# Fitting a minibinder to an iron-sulfur cluster assembly protein

The starting design is a 94-residue minibinder modelled against an iron-sulfur cluster assembly accessory protein from Oceanithermus. Its first helix rests on the target, while a late loop and strand pair with a target strand.

Target: METQTAVGLTVTEAAAAKLAEVLQQLEKPRAAVRVYAQGHGHHVQYGMSVDEHALDGDVVLQAGTVTIRVDPVSWTQLEGATIDWTAGEQGEGFVIQPARAHEGCGCGGGCGCGH

Starting design: SFSEVLDLFLKVMREVERVDLSDEEEAKRRIIRLVRKYFPDAEIVVEGNRIRARVRRYTYINFLVEGGRLEARLYRRERGRPPYILSLARYKSN

The two are predicted to dock like this:
Amino acid sequence: METQTAVGLTVTEAAAAKLAEVLQQLEKPRAAVRVYAQGHGHHVQYGMSVDEHALDGDVVLQAGTVTIRVDPVSWTQLEGATIDWTAGEQGEGFVIQPARAHEGCGCGGGCGCGH
Amino acid sequence: SFSEVLDLFLKVMREVERVDLSDEEEAKRRIIRLVRKYFPDAEIVVEGNRIRARVRRYTYINFLVEGGRLEARLYRRERGRPPYILSLARYKSN
């Protein structure tokens, strides 16, 4: 049992529908959405951009009608993650949840240690 | 709600699509006018080629207008919630 299953990026039906709405409102229904991860040390920032430029080595996924692109560097942090659109008592928004969340930053509740 | 802010941001961006980026100072003025149209209570600061707008308590729109390019970022910074960024970029075209 040495084979590890590579889990792709999961985009929920709700998130895919919302991204399609964003592209339609921008009058760019065929644009791709680039998902990226950036950061230093233990602090990673996730984002999405509407982009029509492919880059060499992009990972390409389909989420409903939406083409998702992820650059190879970001893919190391985004493989197996989930992108959702939530609606709840605390408000609506996109949530990007990485595949492995190490519990316990050591500063209690997600703050950066020592900062 | 964030959905309302997103809808308004997208309306701004549709109109921004028509802004001529070859004159950076005029482009900035038109962008500011559009932000105030859809977010009349926004706190707007201009620093060089950047326009920074706080449109809600935890929600910001930043524009960069430079070298015939525009980048807009809608982002949310709230303690206890993951931040996220939605970016749009446009280049001057012939």
């Amino acid at each position: 049992m040495e084979t590890q299953t590579a889990v792709g990026l999961t985009v929920t039906e709700a998130a895919a529908a919302k991204l399609a709405e964003v592209l339609q409102q921008l009058e760019k229904p065929r644009a791709a959405v680039r998902v990226y991860a950036q950061g230093h040390g233990h602090h990673v920032q996730y984002g999405m951009s509407v982009d029509e430029h492919a880059l060499d080595g992009d990972v390409v996924l389909q989420a409903g009608t939406v083409t998702i692109r992820v650059d190879p560097v970001s893919w190391t942090q985004l493989e197996g993650a989930t992108i959702d659109w939530t609606a709840g008592e605390q408000g609506e928004g996109f949530v990007i949840q990485p595949a492995r969340a190490h519990e316990g930053c050591g500063c209690g509740g997600g703050c950066g240690c020592g900062h | 709600s964030f959905s309302e802010v997103l809808d308004l941001f997208l309306k701004v961006m549709r109109e921004v699509e028509r802004v001529d980026l070859s004159d950076e100072e005029e482009a900035k003025r038109r962008i500011i006018r559009l932000v105030r149209k859809y977010f009349p209570d926004a706190e707007i600061v201009v620093e060089g080629n950047r326009i920074r707008a706080r449109v809600r308590r935890y929600t910001y729109i930043n524009f960069l207008v430079e070298g015939g390019r525009l980048e807009a970022r809608l982002y949310r910074r709230e303690r206890g919630r993951p931040p996220y960024i939605l970016s749009l970029a446009r280049y001057k075209s012939n």

Binding was never measured: every structure and outcome here is a model's prediction. Each candidate carries one new binder mutation and is compared with the best design so far.

## Arginine 14 to tyrosine

Problem: Binder Arg14, in the first helix, touches target Gln25 and hydrogen-bonds to its backbone. Can tyrosine replace it?

Solution: The candidate ranks lower. Tyr14 bonds to target Glu27 instead, suggesting that arginine's reach to the Gln25 backbone is worth more.

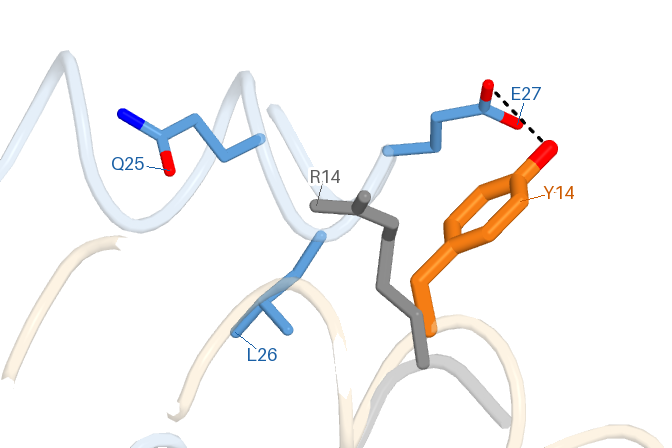
Arginine 14 to tyrosine near target Gln25, Leu26 and Glu27, with the old side chain gray, the new orange and target residues blue. Only one of the repeated predictions is pictured each time, with dashes for its possible hydrogen bonds; the text goes by what most predictions agree on, which may be fewer bonds.

## Leucine 88 to histidine

Problem: Binder Leu88, on the pairing strand, lies against target Leu26 and Val50. What does histidine do here?

Solution: It ranks lower. His88 keeps both neighbors and adds target Lys28, but a polar ring probably suits this greasy patch less well.

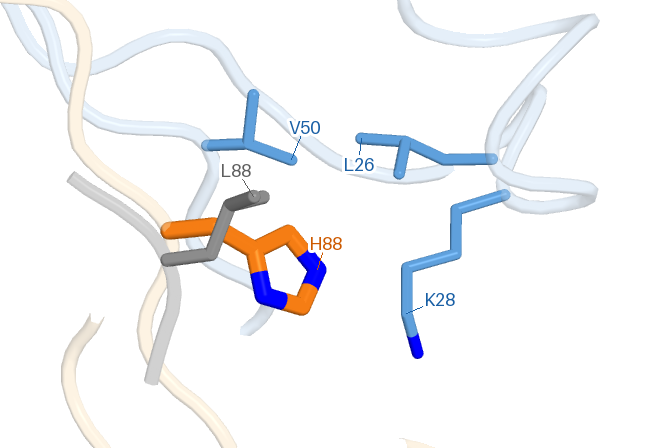
Leucine 88 to histidine near target Leu26, Lys28 and Val50.

## Serine 3 to asparagine

Problem: Early in the helix, binder Ser3 touches target Trp85 and Glu92. How does the longer asparagine fare?

Solution: The ranking holds steady. Asn3 adds hydrogen bonds to target Lys18 and Glu92, which may merely replace bonds to water.

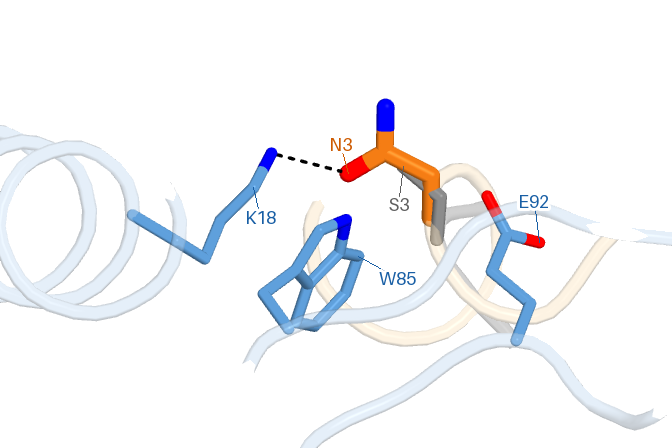
Serine 3 to asparagine near target Lys18, Trp85 and Glu92.

## Isoleucine 85 to asparagine

Problem: Binder loop residue Ile85 touches target Gln45 and pairs backbones with Met48. What if it becomes polar asparagine?

Solution: Little changes in rank. Asn85 only grazes target Gln45 and Tyr46, while binder Ser87 gains a bond to target Tyr36, perhaps compensating.

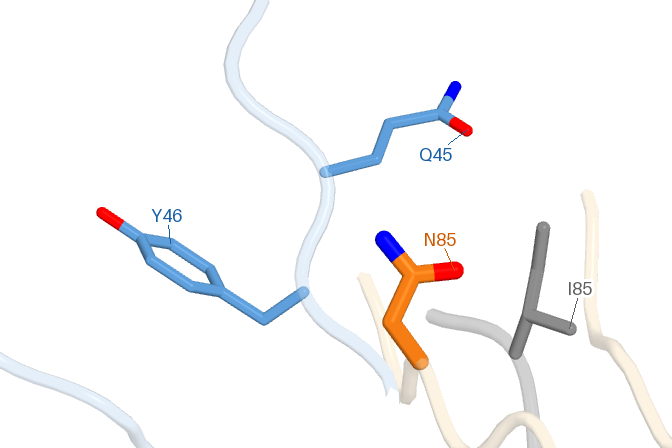
Isoleucine 85 to asparagine near target Gln45 and Tyr46, with the old binder overlaid on the new pose.

## Arginine 81 to leucine

Problem: Binder Arg81, in the same loop, hydrogen-bonds to the backbone of target Gln90. What follows from substituting leucine?

Solution: The candidate ranks about level. Leu81 makes no lasting target contact, so the arginine's bond seems dispensable.

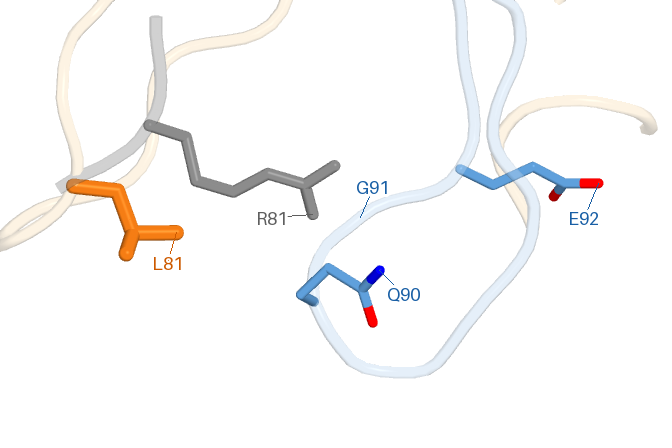
Arginine 81 to leucine near target Gln90, Gly91 and Glu92.

## Isoleucine 85 to methionine

Problem: Would flexible methionine suit the place of binder Ile85, by target Gln45 and Met48?

Solution: It ranks much the same. Met85 keeps the backbone pairing with Met48 but loses Gln45. In this pose, the side chain apparently matters little.

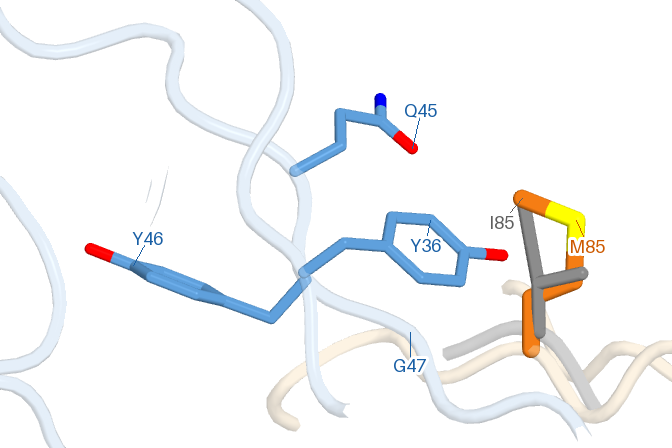
Isoleucine 85 to methionine near target Tyr36, Gln45, Tyr46 and Gly47.

## Arginine 81 to isoleucine

Problem: What happens when branched isoleucine replaces binder Arg81, the partner of target Gln90?

Solution: The rank stays about where it was. Ile81 merely brushes Gln90, again suggesting that this loop contact contributes little.

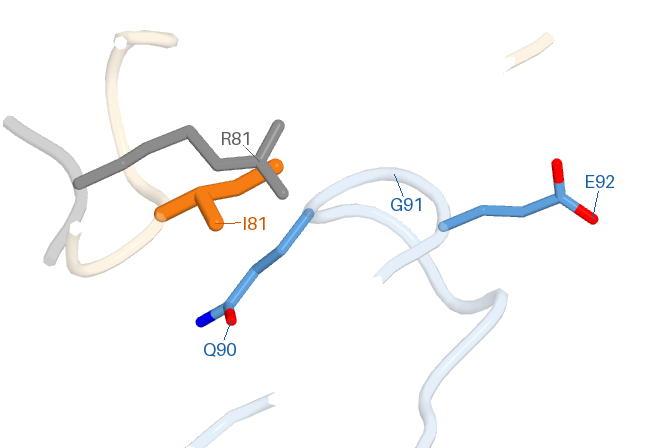
Arginine 81 to isoleucine near target Gln90, Gly91 and Glu92.

## Aspartate 7 to glutamate

Problem: Binder Asp7, on the helix, just skims target Gln25. Does lengthening it to glutamate matter?

Solution: The result is roughly a tie. Glu7 also only skims Gln25, so the same charge probably remains at the interface's fringe.

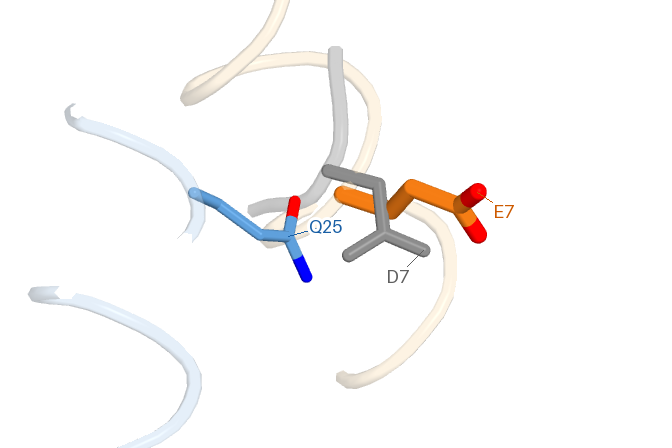
Aspartate 7 to glutamate near target Gln25.

## Serine 87 to glutamate

Problem: Binder Ser87 pairs backbones with target Met48 and Val50 and touches Ser49. How does glutamate sit on this strand?

Solution: It ranks about equal. Glu87 keeps Met48 and bonds to target Tyr36 but loses Ser49 and Val50, plausibly an even trade.

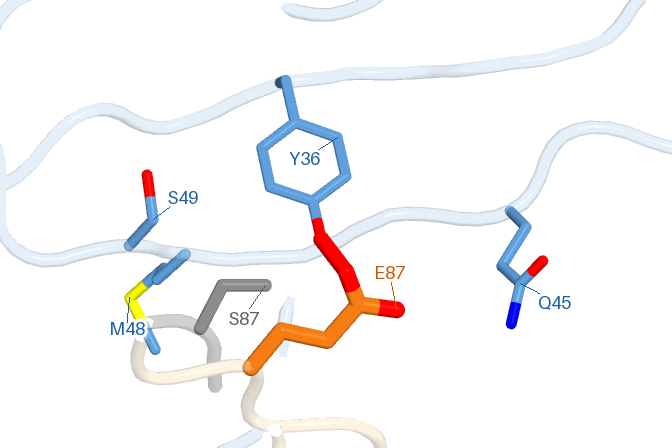
Serine 87 to glutamate near target Tyr36, Gln45, Met48 and Ser49.

## Leucine 10 to methionine

Problem: Binder Leu10 nestles against Val22, Gln25 and Leu26 of a target helix. Is methionine, also nonpolar, interchangeable with it?

Solution: This candidate ranks far lower. Met10 touches the same residues, but binder Arg14 loses its bond to the Gln25 backbone. Leucine's branched shape may seat the helix more precisely.

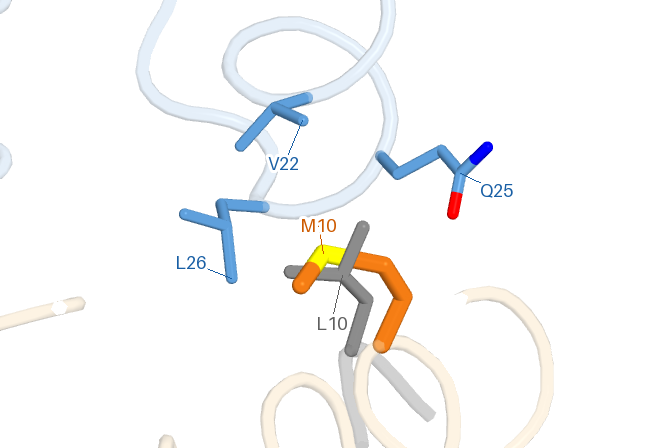
Leucine 10 to methionine near target Val22, Gln25 and Leu26.

## Leucine 88 to glutamate

Problem: How does glutamate fare in place of binder Leu88, against target Leu26 and Val50?

Solution: It ranks far lower, and the model cannot place the binder reliably. Burying a charge among nonpolar side chains is the likely cost.

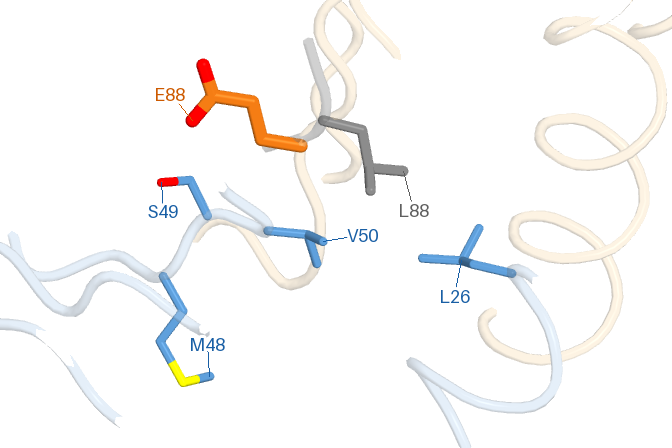
Leucine 88 to glutamate near target Leu26, Met48, Ser49 and Val50, with the variant overlaid on the earlier pose.

## Leucine 86 to glutamate

Problem: Binder Leu86, just before the pairing strand, rests on target Met48. What does glutamate do here?

Solution: The candidate ranks higher and becomes the best design so far. The binder shifts, and Glu86 pairs backbones with target Tyr46. Binder Arg73 now bonds to target Tyr36, and binder Tyr84 meets target Val95. Glutamate may disfavor the old nonpolar seat, steering the strand into a better alignment.

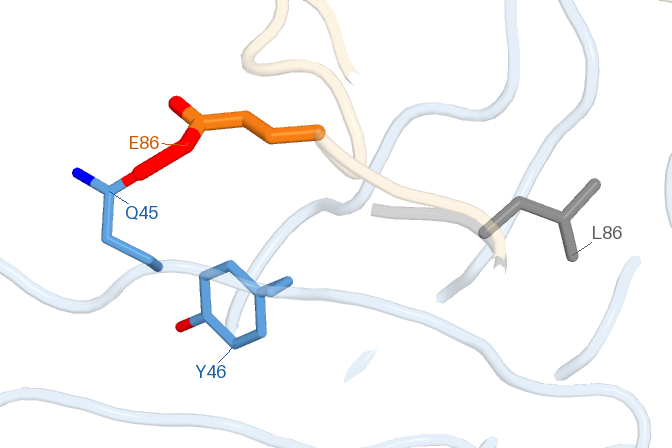
Leucine 86 to glutamate near target Gln45 and Tyr46, with the old binder overlaid on the new pose.

## Leucine 88 to valine

Problem: With Glu86 carried forward, binder Leu88 rests on target Met48. How does the shorter valine compare?

Solution: Valine ranks far lower. It hardly reaches Met48, the pose moves, and binder Ser1, Phe2 and Arg76 lose bonds to target Glu92. Position 88 seems to need both leucine's length and its nonpolar character.

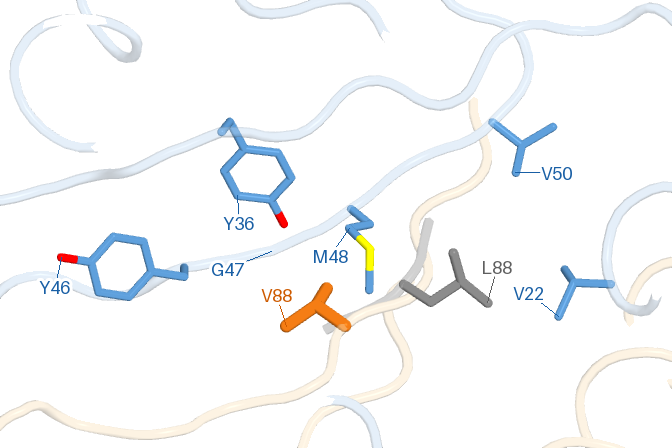
Leucine 88 to valine near target Val22, Tyr36, Met48 and Val50.

## Leucine 64 to phenylalanine

Problem: Binder Leu64, on the third strand, has no lasting target contact. Does phenylalanine make a difference?

Solution: It ranks higher and joins Glu86 in the best design so far. Phe64 has no lasting contact either, but binder Pro82 meets target Gln97 and Glu86 bonds to target Gln45. The effect is presumably indirect, perhaps through packing within the binder.

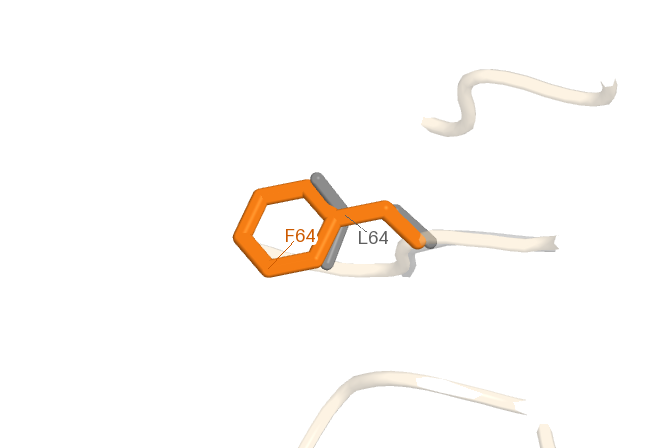
Leucine 64 to phenylalanine, with no target residue close enough to draw.

## Arginine 73 to tryptophan

Problem: Binder Arg73, on the fourth strand, hydrogen-bonds to target Tyr36. Can tryptophan take over?

Solution: The mutation ranks far lower. Trp73 finds no stable partner, the binder moves, and contacts with target Gln97 and Val50 disappear. A rigid ring probably cannot reproduce arginine's flexible polar reach.

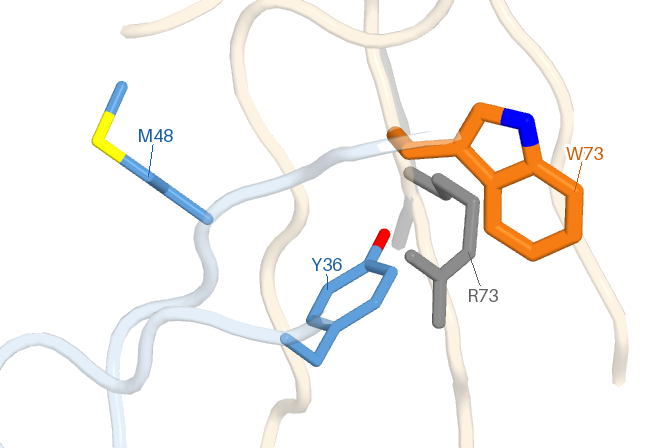
Arginine 73 to tryptophan near target Tyr36 and Met48.

## Alanine 89 to tryptophan

Problem: Binder Ala89 now pairs backbones with target Met48 and Val50 and touches Ser49. What does tryptophan bring?

Solution: It ranks far lower. Trp89 keeps Ser49 and bonds to target Tyr36, but the backbone pairing goes, as does Arg73's bond to Tyr36. Its bulk likely crowds the paired strands.

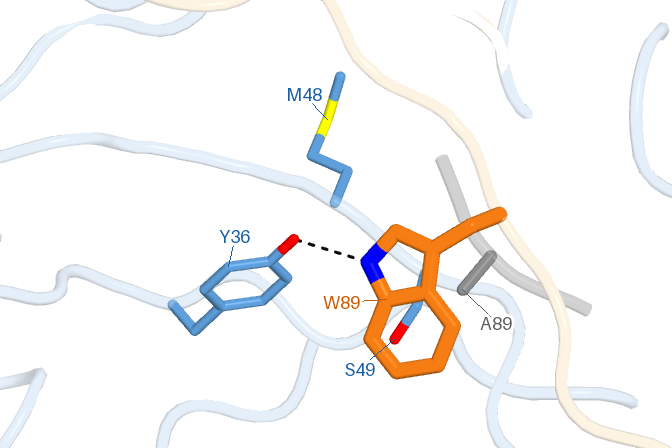
Alanine 89 to tryptophan near target Tyr36, Met48 and Ser49.

## The resulting design

The overall best combines leucine 86 to glutamate with leucine 64 to phenylalanine. It ranks far higher than the start, with a confidently predicted interface.

Final design: SFSEVLDLFLKVMREVERVDLSDEEEAKRRIIRLVRKYFPDAEIVVEGNRIRARVRRYTYINFFVEGGRLEARLYRRERGRPPYIESLARYKSN

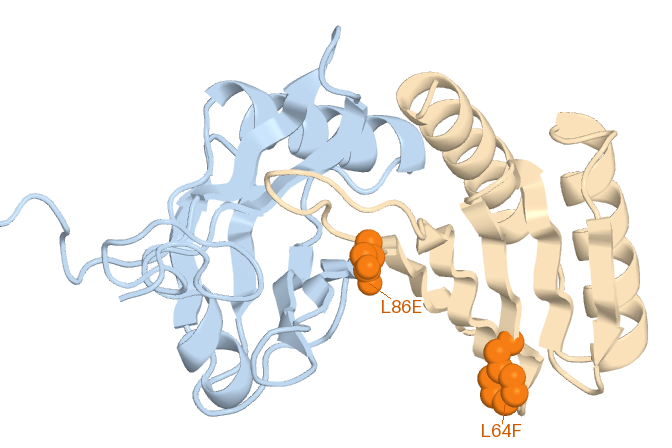
The final complex, with the target pale blue, the binder pale orange and the mutated side chains as orange spheres.

## What this target wants

The predictions favor a binder loop and strand that pair with the target's backbone on both sides: Glu86, Ser87 and Ala89 follow target Tyr46, Met48 and Val50, while Pro83 and Ile85 meet target Ile96 and Phe94. Along this stretch they favor glutamate at 86, leucine at 88 and a small residue at 89, supported by Arg73 reaching target Tyr36 and Phe64 away from the interface. Binder Ile85 ends up among nonpolar target residues, so its earlier tolerance may not carry over.

On the binder's helix, the models favor Leu10 against target Val22 and Leu26, and Arg14 at the Gln25 backbone. Binder Phe2 and Leu6 cover target Trp85, though neither is varied. Binder positions 3, 7, 81 and 87 accept the mutations tried in the starting pose.

The predictions argue against polar or shorter side chains at 88, methionine at 10, and large rings at 14, 73 or 89, even where these offer a new hydrogen bond.